# A nanobody against a histidine kinase/HSP90-like ATPase domain

The surface covered by this nanobody was mostly helical. One part was rich in aspartate and glutamate, while a neighbouring stretch presented aromatic and aliphatic side chains. It belonged to a histidine kinase/HSP90-like ATPase domain-containing protein from an Acidimicrobiaceae bacterium. Binding was never measured: every structure and outcome described here was computed.

Target sequence: MMSPPPTAAVPDEAVVVSVPADPAYFRVLRLTAAVVAGELLDVEAVEDAQIGVEEAASILLDAGPTGRVEAAFWCSNERLCVRLYSETGPVADAADDFRRTILSAVVDSVAIDHDAGATTVEFDKSA

Starting nanobody: EVQLVESGGGLVQPGGSLRLSCAASGRTLSDFIVAWFRQAPGQEREFVAGIIGLNGKSLYADSVRGRFTNSRDNSKNTLYLQMNSLRAEDTAVYYCAARELFGVRRGSGPEGFDYWGQGTLVTVSS

Predicted complex (target, then binder):
Amino acid sequence: MMSPPPTAAVPDEAVVVSVPADPAYFRVLRLTAAVVAGELLDVEAVEDAQIGVEEAASILLDAGPTGRVEAAFWCSNERLCVRLYSETGPVADAADDFRRTILSAVVDSVAIDHDAGATTVEFDKSA
Amino acid sequence: EVQLVESGGGLVQPGGSLRLSCAASGRTLSDFIVAWFRQAPGQEREFVAGIIGLNGKSLYADSVRGRFTNSRDNSKNTLYLQMNSLRAEDTAVYYCAARELFGVRRGSGPEGFDYWGQGTLVTVSS
């Protein structure tokens, strides 16, 4: 499957991973984030990004995914950039959502979009 | 498994202060996101404050930001909640809860936490 139009373009050099929508496989996503960010981010920032990946994937999981989780990881402008995508049901848009609270505490920016039966979660993290 | 025991609740006047403790045993709190929830009579449990065990970052509900402060003592495997400028609306049973940093997760509120303490009552009254 080609990725649907994201809120941001995924560059050709991105590391792309597809996993079942099952928490047992989210470790693959976290390890990929660490590998892609390794030289750019210090240990603490990598740990934060990994927490961010876990929370982002959980947002997709709670939205009722009907397909796989597709993820893209790349570095741009001294930042690790992450995009997660899955076909899902509706995403809760509560302002004080604990999951969003965690995500906002560990990463620099978050965008969550649900359109046409799919959800995209994007974030970036700098050192 | 992790066991959580809260203490420090009591009766206090408005404007007063209390410090709650959540002592953990079995596993280190650094493996968890640890949070305080509270429940007033007839209300659902609501998030109050929390700490990400791995990096020590604190999380606060808007209603308590600036008044409540998390801290922890890793050598005692204990999370503290310093509650200042208490108001009648802070009256509730306060629960300490923990969830895994990684792994299976359901929901965005209290249902996403696997381990719970027994609760400690805080009463703020004139």

Residues are numbered sequentially along each chain, without an antibody numbering scheme. All substitutions were in the nanobody, and each design was compared with its parent sequence, the best one up to that point.

## 1. L54Q

Per the model, binding improved after L54Q in CDR2. Leucine had rested against the target's Glu47 and Ile51. Glutamine kept the Glu47 contact and added a hydrogen bond to it through the nanobody backbone, while nearby Ile52 gained contacts with the target's Ile51, Ile102 and Val106. A polar residue may have suited this acidic edge, although the benefit could also have come from the loop resettling. L54Q was carried forward.

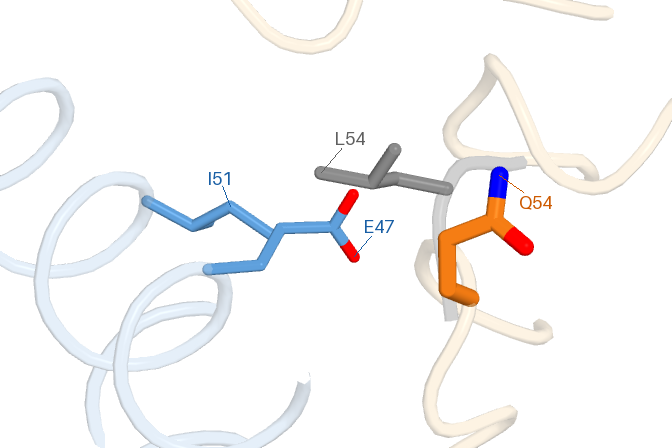
L54Q beside the target's Glu47 and Ile51, with the old side chain in gray, the new one in orange and target residues in blue. Throughout, dashed lines are the polar contacts of just the one model drawn; the text counts only contacts that most of the models share.

## 2. L101I

The model suggested that L101I in CDR3 lowered affinity. Leucine had spanned the target's Glu47 and Ile51, whereas isoleucine reached only Ile51. The two isomers are similarly hydrophobic, so shape was the likely cause: isoleucine branches closer to the backbone. Leu101 was retained.

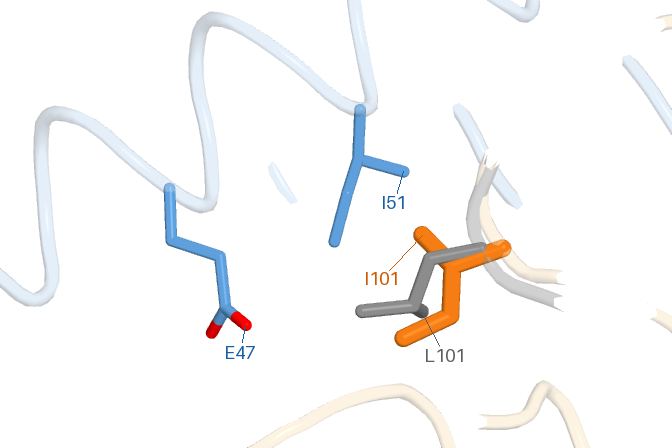
L101I with the target's Glu47 and Ile51.

## 3. L59S

For L59S in CDR2, the prediction was weaker binding. Leucine had lain against the target's Thr101 and Ala105, and serine kept only Thr101. The nanobody's Ile52 also lost the target's Val106. Hydrogen bonds appeared elsewhere but apparently did not make up for the reduced nonpolar cover, and Leu59 stayed.

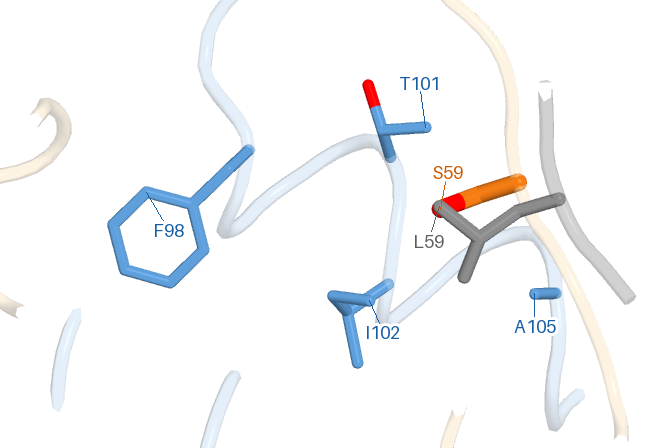
L59S with the target's Phe98, Thr101, Ile102 and Ala105.

## 4. I52L

I52L in CDR2 likely made a poorer binder than the parent sequence. Isoleucine had fitted against the target's Ile51, Ile102 and Val106, but leucine only grazed the last two. This reversed the isomer exchange tried at position 101, suggesting that each site favored its own branching pattern. The substitution was dropped.

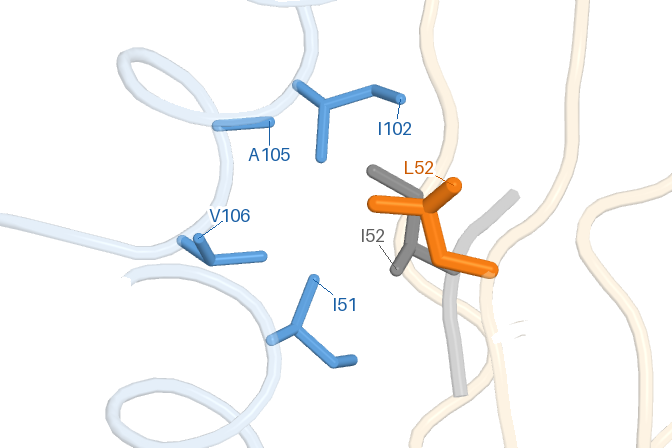
I52L with the target's Ile51, Ile102, Ala105 and Val106.

## 5. P110L

After P110L in CDR3, modelled binding rose. Proline had made no lasting contact, whereas leucine reached the target's Phe98. The nanobody's Leu59 also met that ring, and the Gly107 backbone gained hydrogen bonds to the target's Asp62 and Arg99. Added nonpolar contact, a backbone freed from the proline ring, or both could have helped. This design became the parent sequence.

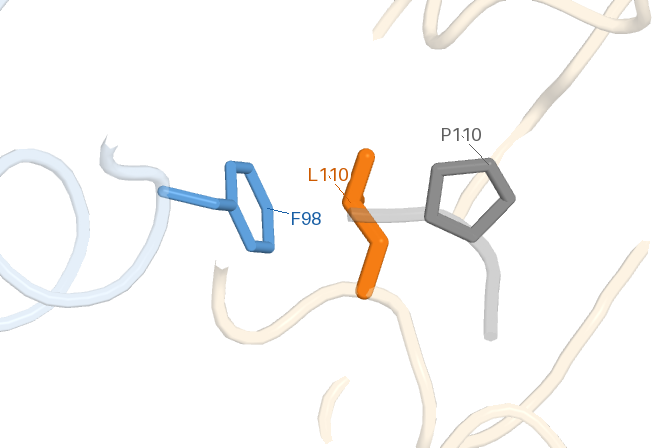
P110L with the target's Phe98.

## 6. Q54Y and N55D

The model suggested that Q54Y and N55D, made together in CDR2, left affinity far lower. Tyrosine still touched the target's Glu47, but the backbone hydrogen bond was gone. Asn55 had contacted the target's Glu44 and hydrogen-bonded to Asp48; aspartate lost that bond and put a negative charge near both. Repulsion was a plausible cause, though this design could not separate the two substitutions. Neither was kept.

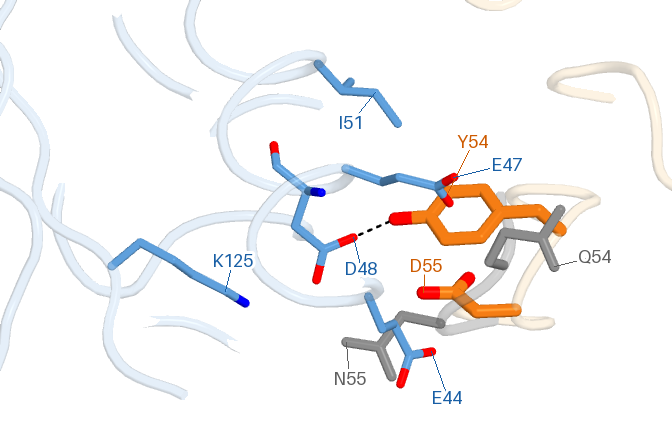
Q54Y and N55D with the target's Glu44, Glu47, Asp48, Ile51 and Lys125.

## 7. L101R

For L101R in CDR3, the computed verdict was much worse binding. Arginine formed a salt bridge with the target's Glu47 but gave up leucine's packing on Glu47 and Ile51. The nanobody's Asn55 also lost its hydrogen bond to the target's Asp48. Together with L101I, this implied that leucine's close fit mattered more here than a complementary charge. Leu101 again remained.

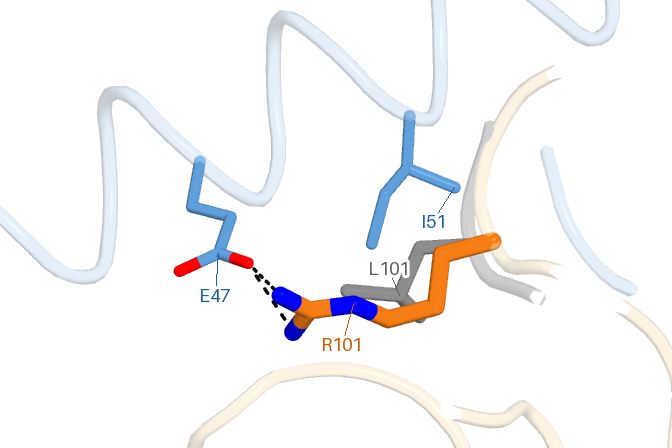
L101R with the target's Glu47 and Ile51.

## 8. I33V and G109A

Combining I33V in CDR1 with G109A in CDR3 likely gave a better binder than the parent sequence. Valine preserved isoleucine's contact with the target's Ile102. Alanine brought a methyl group against the target's Phe98, which glycine had scarcely reached.

The hydrogen bonds of the CDR3 backbone also shifted. Arg105 gained one to the target's Ser58, while Gly107 gave up the target's Asp62 and Arg99 and replaced Ser108 as the partner of the Phe98 backbone. Neither substitution was tested alone, so neither could take the credit. Both were carried forward.

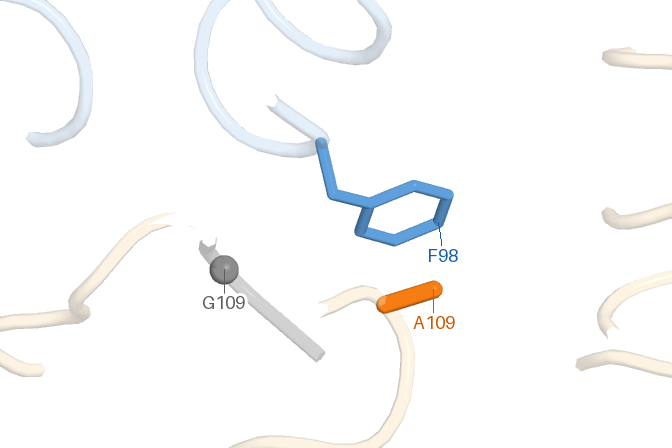
G109A with the target's Phe98, the old nanobody superposed on the new pose.

## 9. K57V

Per the model, K57V in CDR2 left binding about where it had been. Lysine had formed a salt bridge with the target's Asp48 and touched Ala105, but it also lay near the target's positively charged Lys125. Valine kept only the Ala105 contact. Losing an attraction and a repulsion together may have roughly cancelled out. The parent sequence kept Lys57.

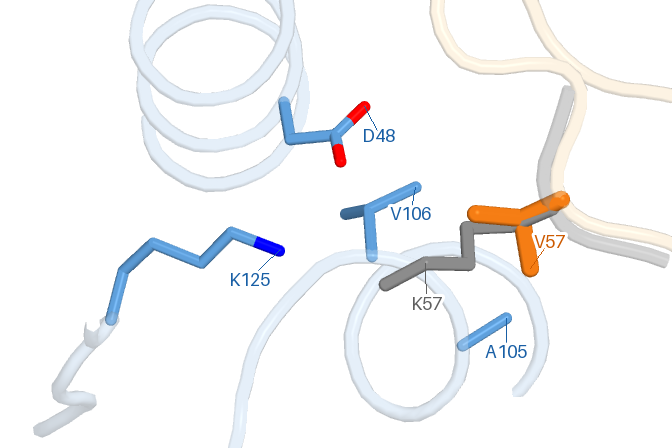
K57V with the target's Asp48, Ala105, Val106 and Lys125.

## 10. Q54S and G107K

The model suggested that Q54S in CDR2 with G107K in CDR3 reduced affinity sharply. Serine stayed against the target's Glu47 without the backbone hydrogen bond. Lysine lost glycine's backbone pairing with the target's Phe98 and found no stable partner. The whole pose shifted, bringing the nanobody's Arg99 near the like-charged Arg99 of the target. The loop may have needed glycine's small size or flexibility, but the two effects could not be told apart. Both substitutions were discarded.

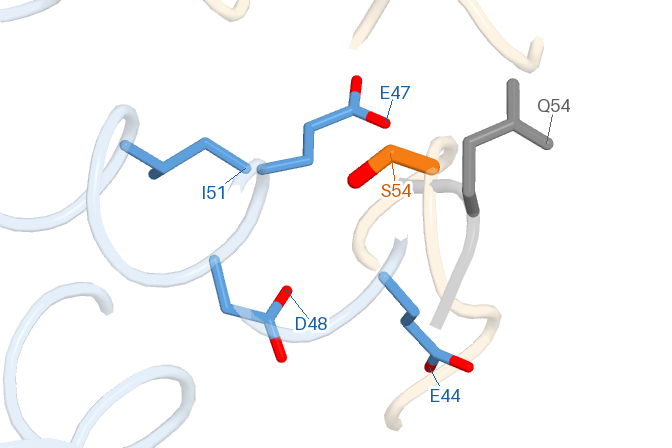
Q54S with the target's Glu44, Glu47, Asp48 and Ile51.

## 11. F113I

For F113I in CDR3, the predicted result was poorer binding. Phenylalanine had only brushed the target's Phe98, and isoleucine made no persistent contact. So marginal a loss explained little. The ring may have supported the loop, since the nanobody's Arg105 also lost its backbone hydrogen bond to the target's Ser58. Phe113 was retained.

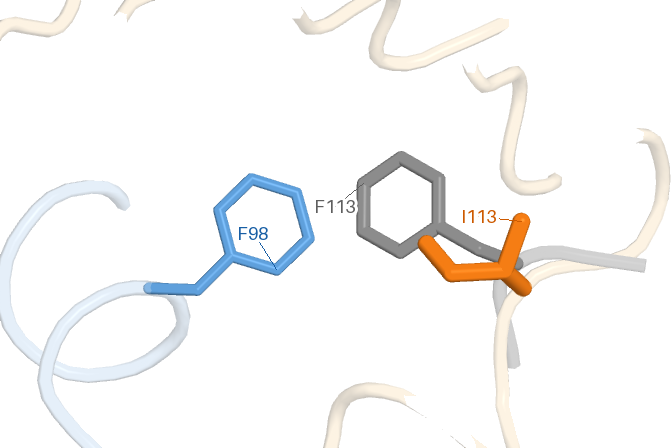
F113I with the target's Phe98, the old nanobody superposed on the new pose.

## 12. N55D

N55D, now made alone, likely produced a far poorer binder than the parent sequence. Asparagine's packing on the target's Glu44 and Asp48 and its hydrogen bond to Asp48 gave way to a close approach of negative charges. Aspartate is nearly the same shape but lacks the amide hydrogen bond donor, which pointed to chemistry as the cause. This substitution could therefore have sufficed for the loss in design 6, and it was again rejected.

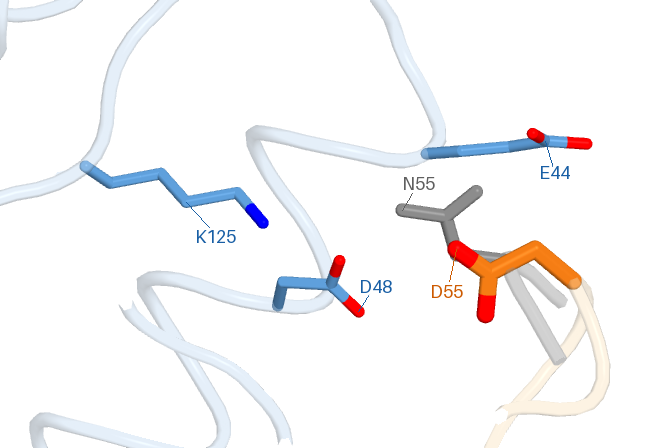
N55D with the target's Glu44, Asp48 and Lys125.

## 13. N55P

With N55P, computed binding fell steeply. Proline lost asparagine's hold on the target's Asp48 and hardly met Glu44, and the adjacent Gln54 came away from the target's Glu47. Proline is uncharged, so avoiding repulsion was evidently not enough. Both replacements at this position removed a side-chain hydrogen bond donor, and proline may also have distorted the loop. Asn55 stayed.

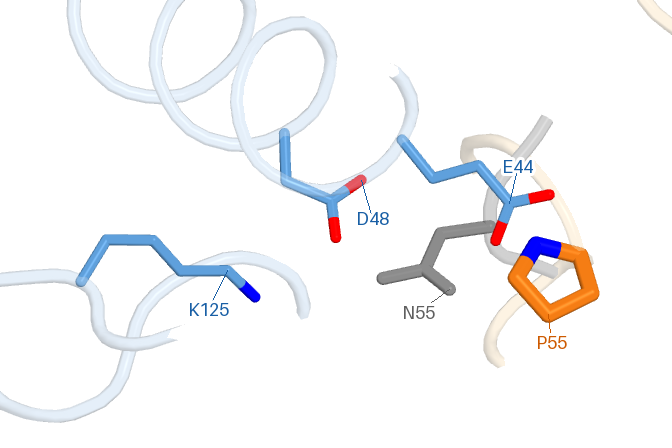
N55P with the target's Glu44, Asp48 and Lys125.

## 14. F102P

The model suggested that F102P in CDR3 left affinity much lower. The aromatic ring had lain against the target's Arg30, Gln50, Ile51 and Glu54, whereas proline reached only Arg30 and Glu54. On either side, the nanobody's Leu101 lost the target's Glu47 and Val104 lost its Leu61. A smaller contact surface and a constrained backbone probably both contributed. Phe102 was kept.

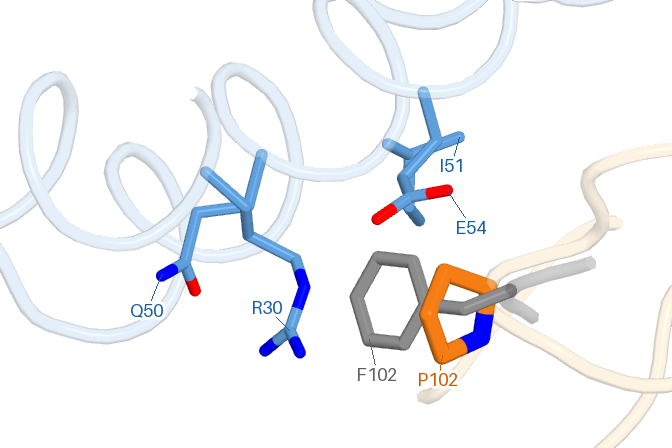
F102P with the target's Arg30, Gln50, Ile51 and Glu54.

## 15. G53R

For G53R in CDR2, the prediction was far weaker binding. Glycine had made only faint contact with the target's Glu47. Arginine formed salt bridges with Glu44, Glu47 and Asp48 and also touched Ile51. However, the nanobody's Gln54 lost its hold on Glu47, and Asn55 no longer rested on Glu44. The bulky side chain seemingly displaced a better arrangement, and burying so many charges may have carried its own cost. Gly53 remained.

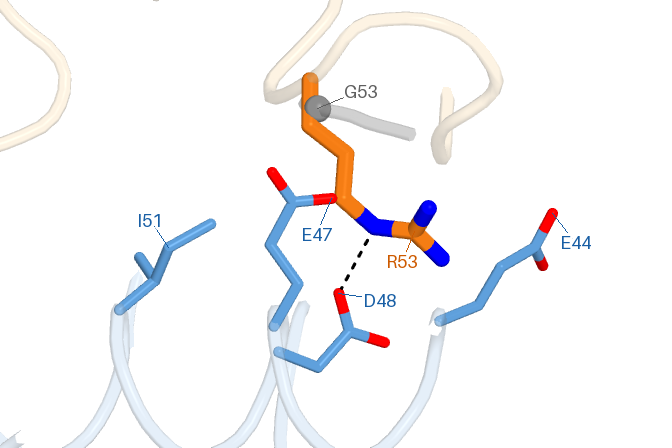
G53R with the target's Glu44, Glu47, Asp48 and Ile51.

## 16. R99G

R99G in CDR3 likely made a poorer binder than the parent sequence. Glycine lost arginine's salt bridge with the target's Glu55 and touched nothing consistently. The nanobody's Arg106 took over Glu55 and Arg105 paired with the target's Asp62, but Val104 left the target's Pro23, Phe26 and Leu61. The original arginine thus appeared to help position the loop as well as supply charge. It was retained.

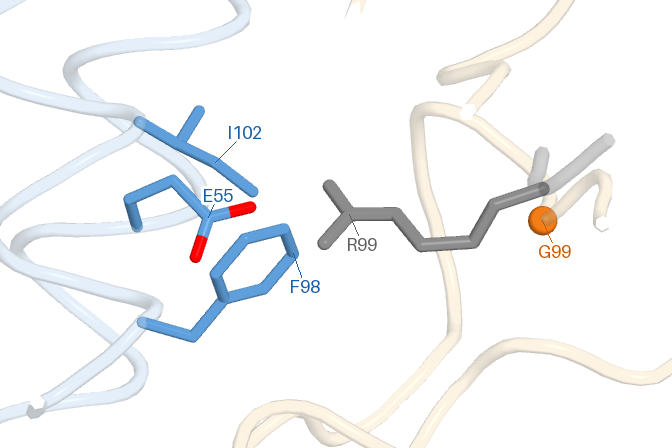
R99G with the target's Glu55, Phe98 and Ile102.

## What the predictions favored

The best sequence was design 8, carrying I33V, L54Q, G109A and P110L. It was predicted to bind far better than the starting nanobody, and its interface was modelled with confidence.

Final nanobody: EVQLVESGGGLVQPGGSLRLSCAASGRTLSDFVVAWFRQAPGQEREFVAGIIGQNGKSLYADSVRGRFTNSRDNSKNTLYLQMNSLRAEDTAVYYCAARELFGVRRGSALEGFDYWGQGTLVTVSS

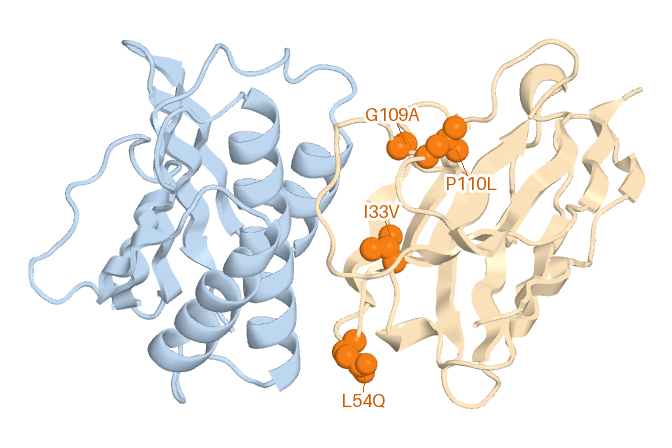
The final complex, with the target in pale blue, the nanobody in pale orange and side chains that differ from the start as orange spheres.

On the target's nonpolar stretch, the predictions favored closely fitting hydrophobic side chains. The nanobody's Val33 and Ile52 met Ile102, and Ile52 also reached Val106. Leu59 covered Thr101 and Ala105 and joined the nanobody's Phe47 and Ala109 around the target's Phe98. Leucine was preferred to proline at nanobody position 110, although it was not among the final contacts, and phenylalanine to isoleucine at 113.

Around the target's Ile51, the model favored leucine at nanobody position 101 and the broad ring of phenylalanine at 102, with Val104 reaching the target's Pro23, Phe26 and Leu61. The acidic patch of Glu44, Glu47 and Asp48 was best matched by neutral amides at nanobody positions 54 and 55, with glycine at 53. The nanobody's Arg99 and Arg106 paired with the target's Glu55 and Asp62, and Gly107 bonded to the target's backbone, while the charge at position 57 appeared dispensable.

The predictions argued against a negative charge at nanobody position 55, proline at 55 or 102, serine at 59, glycine at 99, and swapping leucine and isoleucine at 52 or 101. They also disfavored arginine at 53 or 101, where new salt bridges came at the expense of existing packing and hydrogen bonds.